# Fitting a nanobody to an NlpC/P60 protein

The starting design is a nanobody that sits against the N-terminal helix of a viral NlpC/P60 domain-containing protein.

Target: MQAEEIVTLARSWIGTPYHNMAAAKGKGCDCLGLLRGVFAEVNGTLITSPSYKGRPPRISTGRETMLQAAKQYLVEAPRATRGPGVVLVFRTHPKLVAWHCGIMTNETDMVHSHSGREVYEVTLGERWEPKVVGAFKFPRIKD

Starting nanobody: QVQLQESGGGLVQAGGSLRLSCAASGNSSRLYLMGWYRQAPGKEREFVAAITSDGTSNYADSVKGRFTISRDNAKNTVYLQMNSLKPEDTAVYYCASGPSRYWGQGTQVTVSS

The two are predicted to dock like this:
């Protein structure tokens, strides 16, 4: 699978309204739902997820389930890895479990689903770059 | 199964235009994402452009602004309009479908100076 095809698929979700736990293009998704939906378009299988709240648990009591799932279904890369098709996982507060993710479209920008907004493309910049805690690539699909 | 047939290649002078077509048949669930790739002699195959059935497109930087991908879903046909052609655009152009990956046999494009 070429990174540019993943970018094309991710961009086809732009405009999908935010809905917690949803993964339905044009109808609703959250950040994990966007990733699950694009994964299904690439691999043919929609990964199911246990129920979860829209806000992160504290590290003291919660588990890093988003990072664990990323390690299970994707190929972990060095955290500084950037580029088209790279999946980033974010921790928005040092005491909270990592709870946000996006799909990069180039070296600096990503498509993501963020609460209160439809899916959109944004530059990482000072808001998101410092919060990256993991980088991952889609598994290679042979020709 | 999916079958892909490219057409529209040929010889053209630099600055000229060509329009490639890719007619697809078979399982329509495999045609959601379609695209064009190219391979010049002695080089690896490279991405040119892709388009989803809902019209989202993406281009390699080297062709952005010169090439336009489009599709006609009723005909299961994808087009590549190539303008302002350069000698470095010379390659065999391949149509591809899906993430499940079906390929056409390719069509030669030759741009002379």
């Amino acid at each position: 699978m070429q990174a540019e095809e993943i970018v094309t698929l991710a961009r086809s979700w732009i405009g999908t309204p935010y809905h917690n736990m949803a993964a339905a293009k044009g109808k609703g998704c959250d950040c994990l739902g966007l990733l699950r939906g694009v994964f299904a378009e690439v691999n043919g299988t929609l990964i199911t997820s246990p129920s979860y709240k829209g806000r992160p648990p504290r590290i003291s009591t919660g588990r890093e389930t988003m990072l664990q799932a990323a390690k299970q279904y994707l190929v972990e890369a060095p955290r500084a890895t950037r580029g088209p098709g790279v999946v980033l996982v974010f921790r928005t507060h040092p005491k909270l479990v990592a709870w946000h993710c996006g799909i990069m479209t180039n070296e600096t920008d990503m498509v993501h689903s963020h609460s209160g907004r439809e899916v959109y493309e944004v530059t990482l910049g000072e808001r998101w770059e410092p919060k990256v805690v993991g980088a991952f690539k889609f598994p290679r699909i042979k020709d | 199964q999916v079958q892909l047939q490219e057409s529209g290649g040929g010889l053209v002078q630099a600055g000229g235009s060509l329009r490639l077509s890719c007619a697809a048949s078979g399982n329509s669930s495999r045609l959601y994402l379609m695209g064009w790739y190219r391979q010049a002699p002695g080089k690896e195959r490279e991405f040119v452009a892709a388009i989803t059935s809902d019209g989202t497109s993406n281009y390699a930087d080297s062709v952005k602004g010169r090439f336009t991908i489009s599709r006609d879903n009723a005909k299961n046909t994808v087009y590549l309009q190539m303008n302002s052609l350069k000698p470095e655009d010379t390659a065999v152009y391949y149509c591809a479908s899906g993430p499940s990956r079906y390929w056409g046999q390719g069509t030669q494009v030759t741009v002379s100076s």

Numbering runs sequentially along each chain, without an antibody scheme. The binder's Leu33, Tyr37, Phe47 and CDR2 line the target helix from Glu4 to Ser12, while CDR3 reaches toward target Val42 and the C-terminal tail.

Every structure and binding effect here is computed, not measured. Each round makes one or more swaps in the parent, the best design so far.

## CDR2 and CDR3 around the helix

Problem: Binder Asp54 grazes target Ser12 and Lys25, and Pro99 rests on target Met1 and Val42. Is D54G/P99G expected to increase affinity?

Solution: No, a large decrease is expected, with no reliable docking. Two glycines may loosen the loops, though neither can be blamed individually.

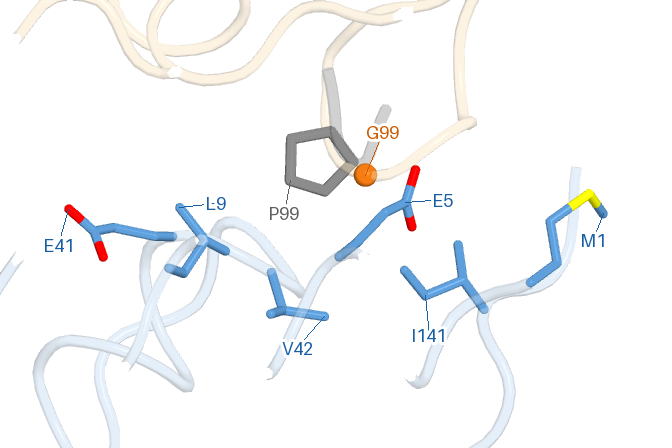
P99G near target Met1 and Val42, with the old side chain gray, the new one orange and target residues blue. Dashes in these pictures mark polar contacts in a single prediction; the text counts only contacts that most of the models share.

Problem: Binder Arg101 forms a salt bridge with target Glu5 and leans on Asp143. Would R101N disrupt binding?

Solution: Yes, severely, in the prediction, and no clear pose emerges. Short, neutral asparagine probably suits this acidic patch poorly.

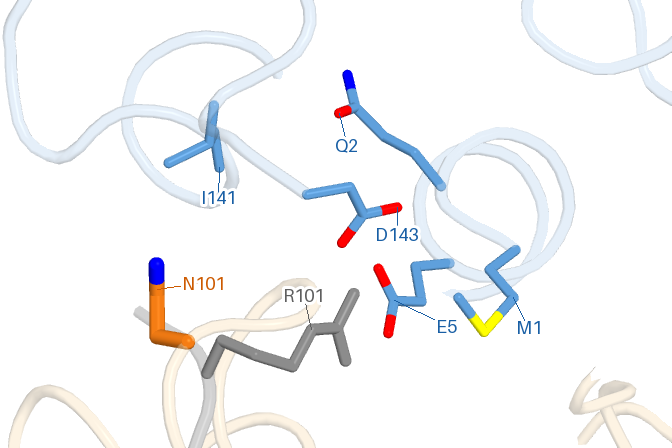
R101N near target Glu5 and Asp143.

Problem: Binder Thr56 lies against target Arg11 and Ser12. Should we expect T56D to boost binding?

Solution: No, expect a steep decline, without a settled placement. Despite the nearby arginine, a carboxylate may be a poor substitute for threonine's compact packing.

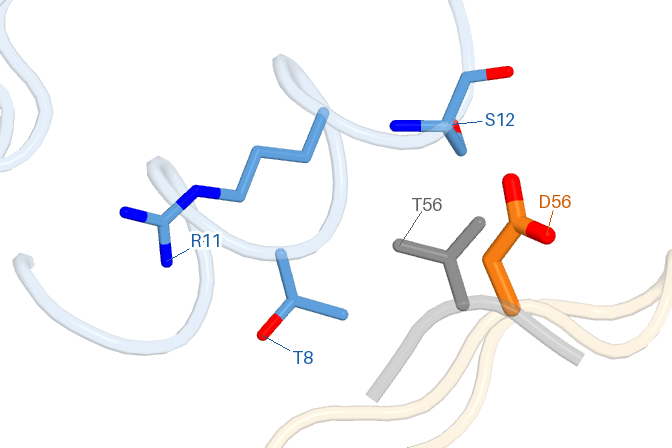
T56D near target Arg11 and Ser12.

Problem: Binder Thr52 brushes target Thr8, Leu9 and Ser12, while Asp54 grazes Ser12 and Lys25. Would T52A/D54E be a step backward?

Solution: Yes, predicted binding worsens. Glu54 gains a hydrogen bond to Ser12 and a salt bridge with Lys25, but Ala52 hardly reaches the helix and binder Tyr32 loses its bond to Lys25. New contacts need not mean a net gain.

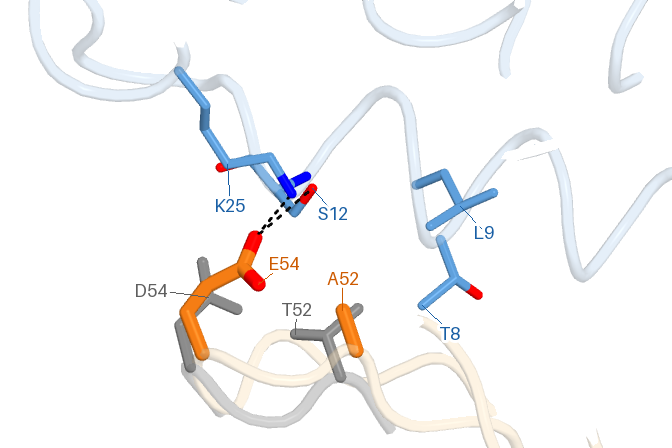
T52A/D54E near target Thr8, Leu9, Ser12 and Lys25.

## The helix face and its flanks

Problem: Binder Tyr32 covers target Leu9 and hydrogen-bonds to Lys25, while Pro99 touches Met1 and Val42. Does Y32R/P99Q bind more tightly than the parent?

Solution: No, less tightly in the model. Arg32 only skims target Ala40 and Glu41, while Gln99 meets Glu5, Val42 and Ile141. Binder Thr52 and Asp54 gain contacts, but Asn58 loses its bond to the target backbone, suggesting a shifted fit.

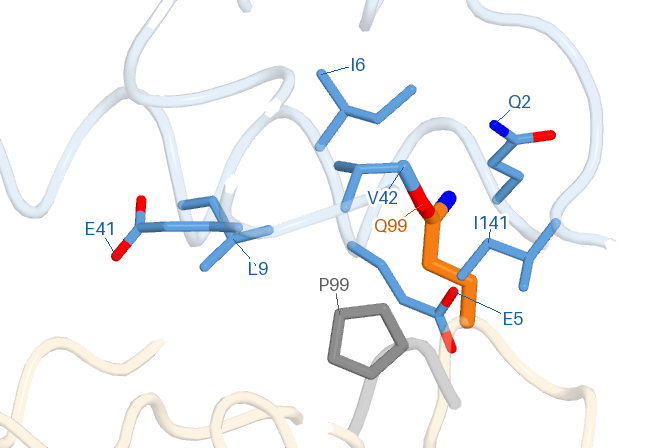
P99Q near target Glu5, Val42 and Ile141.

Problem: Binder Asp54 sits lightly by target Ser12 and Lys25. Binder Asn58 packs against Thr8 and hydrogen-bonds to Arg11 and the Glu4 backbone. Is D54Q/N58R expected to increase affinity?

Solution: No, a large drop is expected, and the pose becomes uncertain. Arg58 might repel target Arg11, but Gln54 could also contribute.

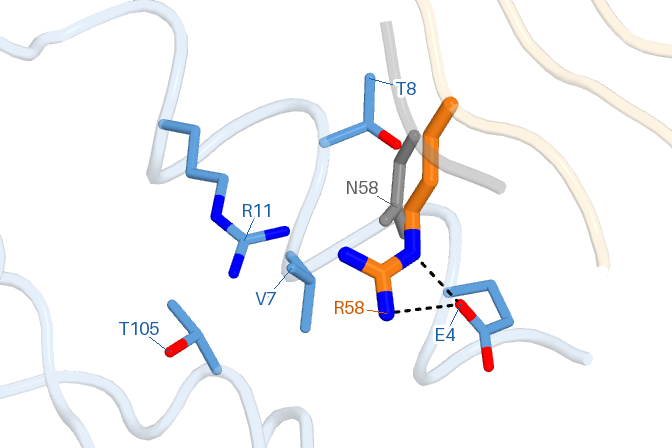
N58R near target Glu4, Thr8 and Arg11.

Problem: Binder Leu33 nestles among target Glu5, Thr8 and Leu9, and Pro99 contacts Met1 and Val42. Would L33R/P99Y disrupt binding?

Solution: Yes, predicted binding suffers badly, with no convincing complex. Both replacements are bulkier, and arginine probably brings charge into a snug, greasy spot.

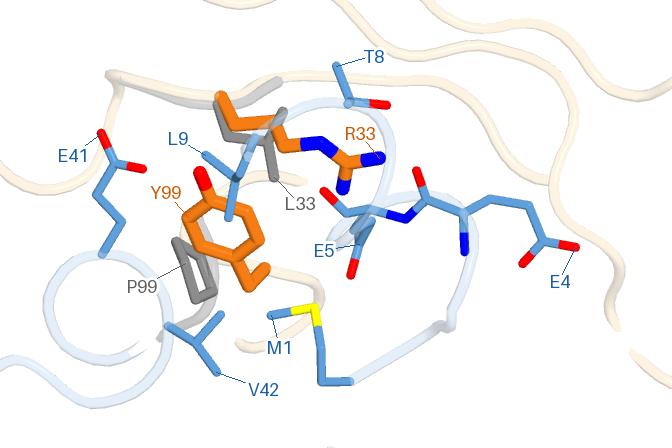
L33R/P99Y laid onto the parent's pose, near target Glu5, Thr8, Leu9 and Val42.

Problem: Binder Arg30 has no lasting target contact, while Tyr32 touches target Leu9 and Lys25. Should we expect R30S/Y32N to boost binding?

Solution: Yes, a boost is predicted, and this becomes the parent. Asn32 hydrogen-bonds to target Glu41, and binder Thr52 settles against Thr8 and Ser12. The smaller residue may let the helix seat better, although Ser30, still out of contact, could help indirectly.

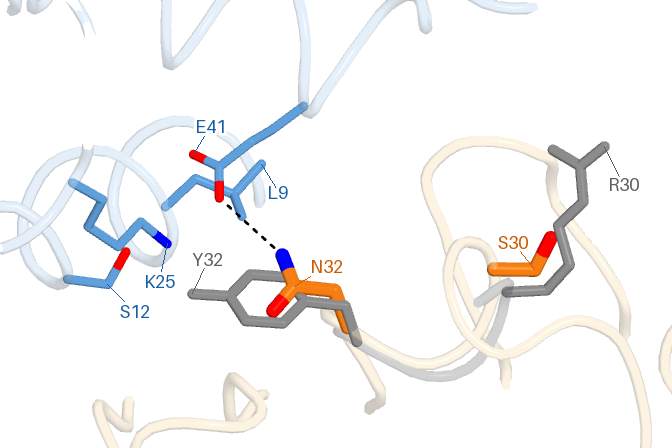
R30S/Y32N near target Leu9, Lys25 and Glu41.

Problem: Binder Ala50 sits on target Thr8, and Arg101 now only brushes Lys142. Would A50S/R101N be a step backward?

Solution: Yes, modelled binding worsens sharply, leaving no dependable pose. R101N already fared badly alone, so serine's effect is unclear.

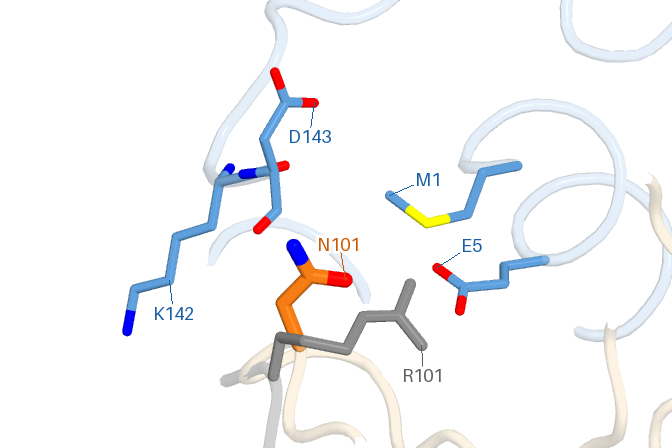
R101N near target Glu5, Lys142 and Asp143.

## The Ser12 end of the helix

Problem: Binder Asp54 still only grazes target Ser12 and Lys25. Does D54N bind more tightly than the parent?

Solution: Yes, tighter binding is predicted, and the swap is kept. Asn54 hydrogen-bonds to the Ser12 backbone, plausibly because its amide can donate a hydrogen where aspartate cannot.

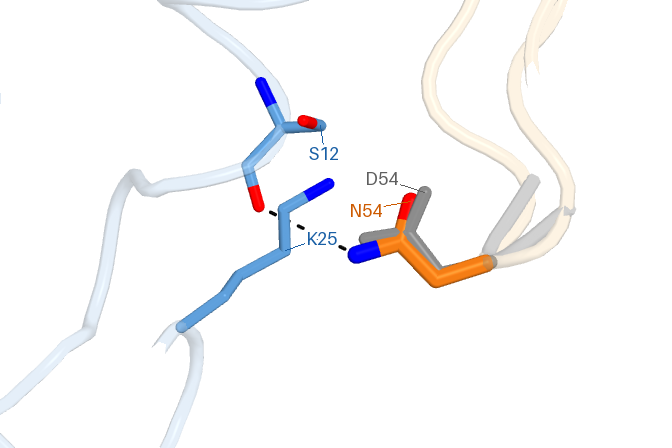
D54N near target Ser12 and Lys25.

Problem: Binder Asn54 holds that backbone bond, and Pro99 rests on target Val42. Is N54G/P99V expected to increase affinity?

Solution: No, a decrease is expected. Val99 reaches target Glu5, Val42 and Ile141, but Gly54 makes no steady contact and binder Thr52 leaves Thr8. The CDR2 losses may outweigh the added packing.

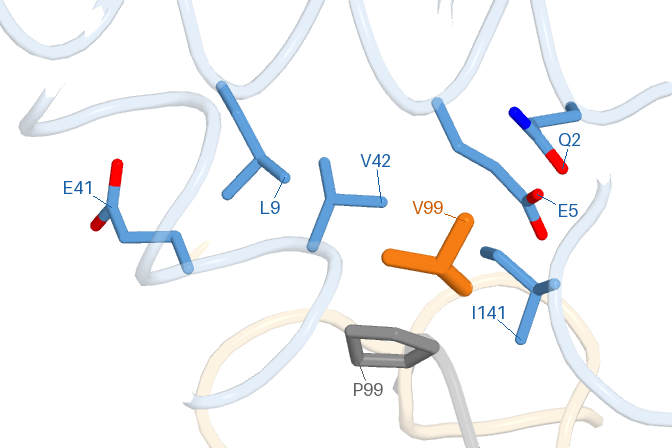
P99V near target Glu5, Val42 and Ile141.

Problem: Binder Thr56 still lies against target Arg11 and Ser12. Would T56K disrupt binding?

Solution: Yes, heavily, by prediction. Lys56 touches the same residues, so contacts alone do not explain it. Repulsion from Arg11 is possible, but since aspartate also lost, threonine's small, neutral shape may matter most.

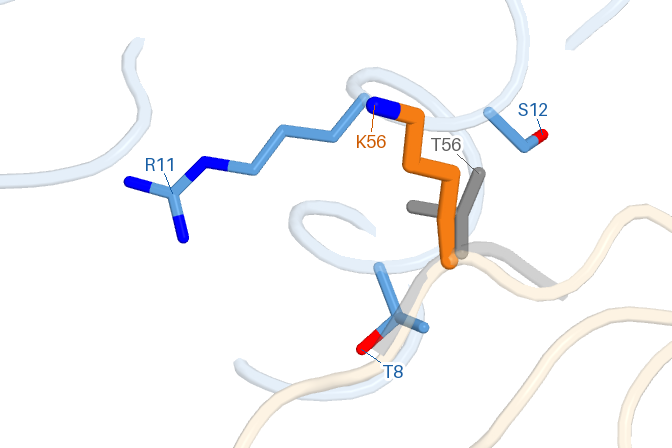
T56K near target Arg11 and Ser12.

## Along the helix from Glu4 to Ser12

Problem: Binder Asn58 hydrogen-bonds to target Thr8, Arg11 and the Glu4 backbone, while Gly98 has no steady partner. Should we expect N58L/G98I to boost binding?

Solution: Yes, the model favors it, making it the new parent. Leu58 packs against Glu4 and Thr8, Ile98 against Glu5 and Val42, and binder Pro99 moves from Val42 to Gly44. Nonpolar packing apparently more than repays the lost hydrogen bonds, though the swaps cannot be credited separately.

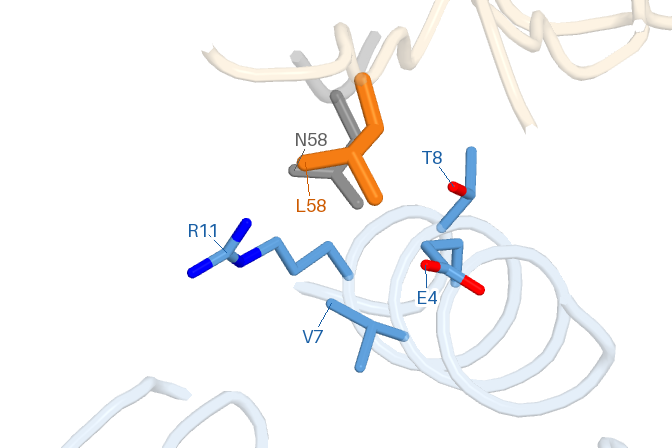
N58L near target Glu4, Thr8 and Arg11.

Problem: Binder Leu33 contacts target Glu5, Thr8 and Leu9, and Ile98 contacts Glu5 and Val42. Would L33R/I98L be a step backward?

Solution: Yes, a big one in the prediction, with no trustworthy docking. Arg33 is again a suspect, but leucine's different branching at 98 may matter too.

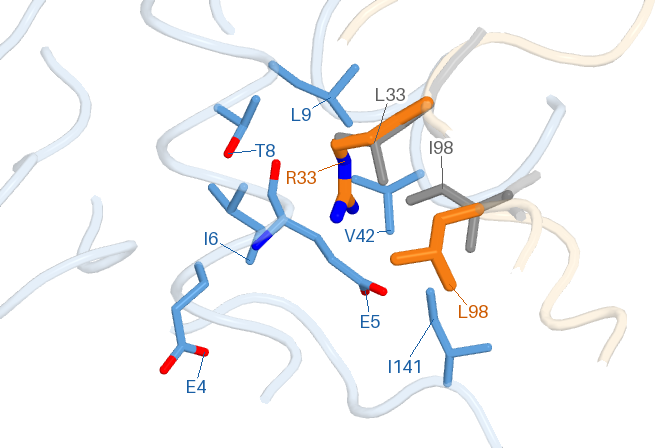
L33R/I98L laid onto the parent's pose, near target Glu5, Thr8, Leu9 and Val42.

Problem: Binder Asn54 bonds to the backbone of target Ser12, and Ser57 skims Thr8. Does N54L/S57T bind more tightly than the parent?

Solution: No, far less tightly in the model, which finds no firm pose. Leucine's side chain cannot make that hydrogen bond, while threonine's share is unknown.

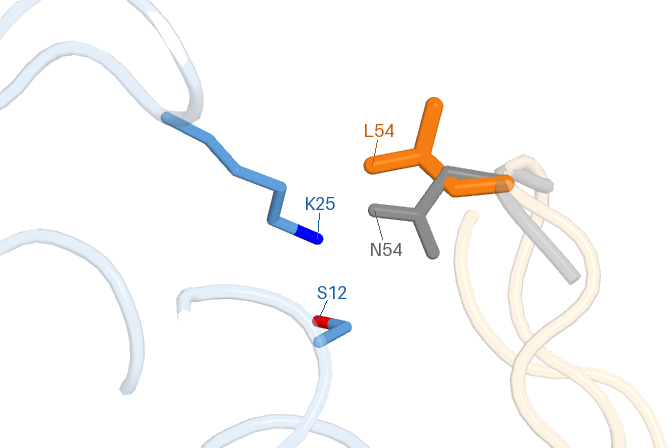
N54L laid onto the parent's pose, near target Ser12 and Lys25.

Problem: Binder Leu33 remains against target Glu5, Thr8 and Leu9. Is L33M expected to increase affinity?

Solution: No, a large decrease is expected, and placement becomes unreliable. Methionine is also hydrophobic, so leucine's branched shape probably matters.

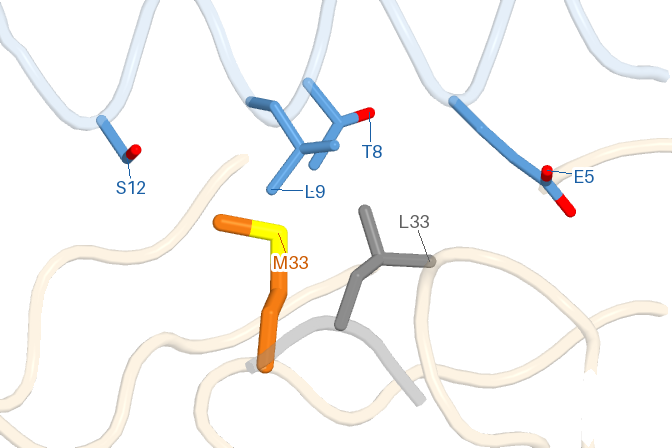
L33M near target Glu5, Thr8 and Leu9.

## What this target wants

The best design carries R30S/Y32N/D54N/N58L/G98I. It has a confidently modelled interface and is predicted to bind far better than the start.

Final nanobody: QVQLQESGGGLVQAGGSLRLSCAASGNSSSLNLMGWYRQAPGKEREFVAAITSNGTSLYADSVKGRFTISRDNAKNTVYLQMNSLKPEDTAVYYCASIPSRYWGQGTQVTVSS

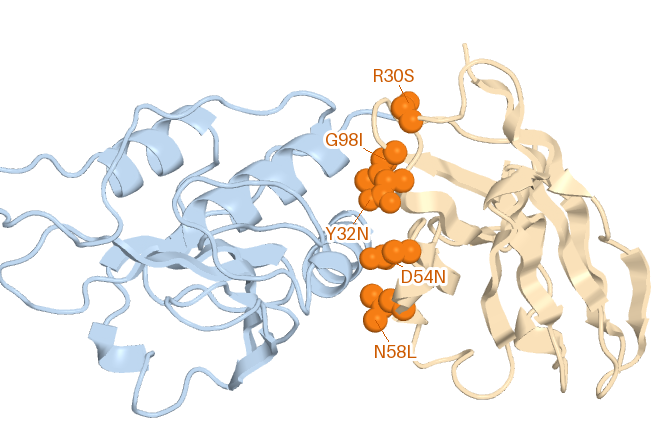
The final complex, with the target pale blue, the binder pale orange and changed side chains as orange spheres.

The predictions favor nonpolar packing along the target's first helix: binder Leu33 over Thr8 and Leu9, with the pair Leu58 and Ile98 against Glu4, Thr8, Glu5 and Val42. Compact, neutral Thr52 and Thr56 cover the Ser12 end.

At the edges, they favor short amides, with binder Asn54 bonding to the Ser12 backbone and Asn32, introduced alongside Ser30, to Glu41. Target Glu5 takes a hydrogen bond from binder Tyr37 and a salt bridge from Arg101.

They argue against charge at binder position 56, methionine or arginine at 33, and asparagine at 101. Every variant replacing Pro99 also lost, though always with a second swap, so keeping it is the cautious choice.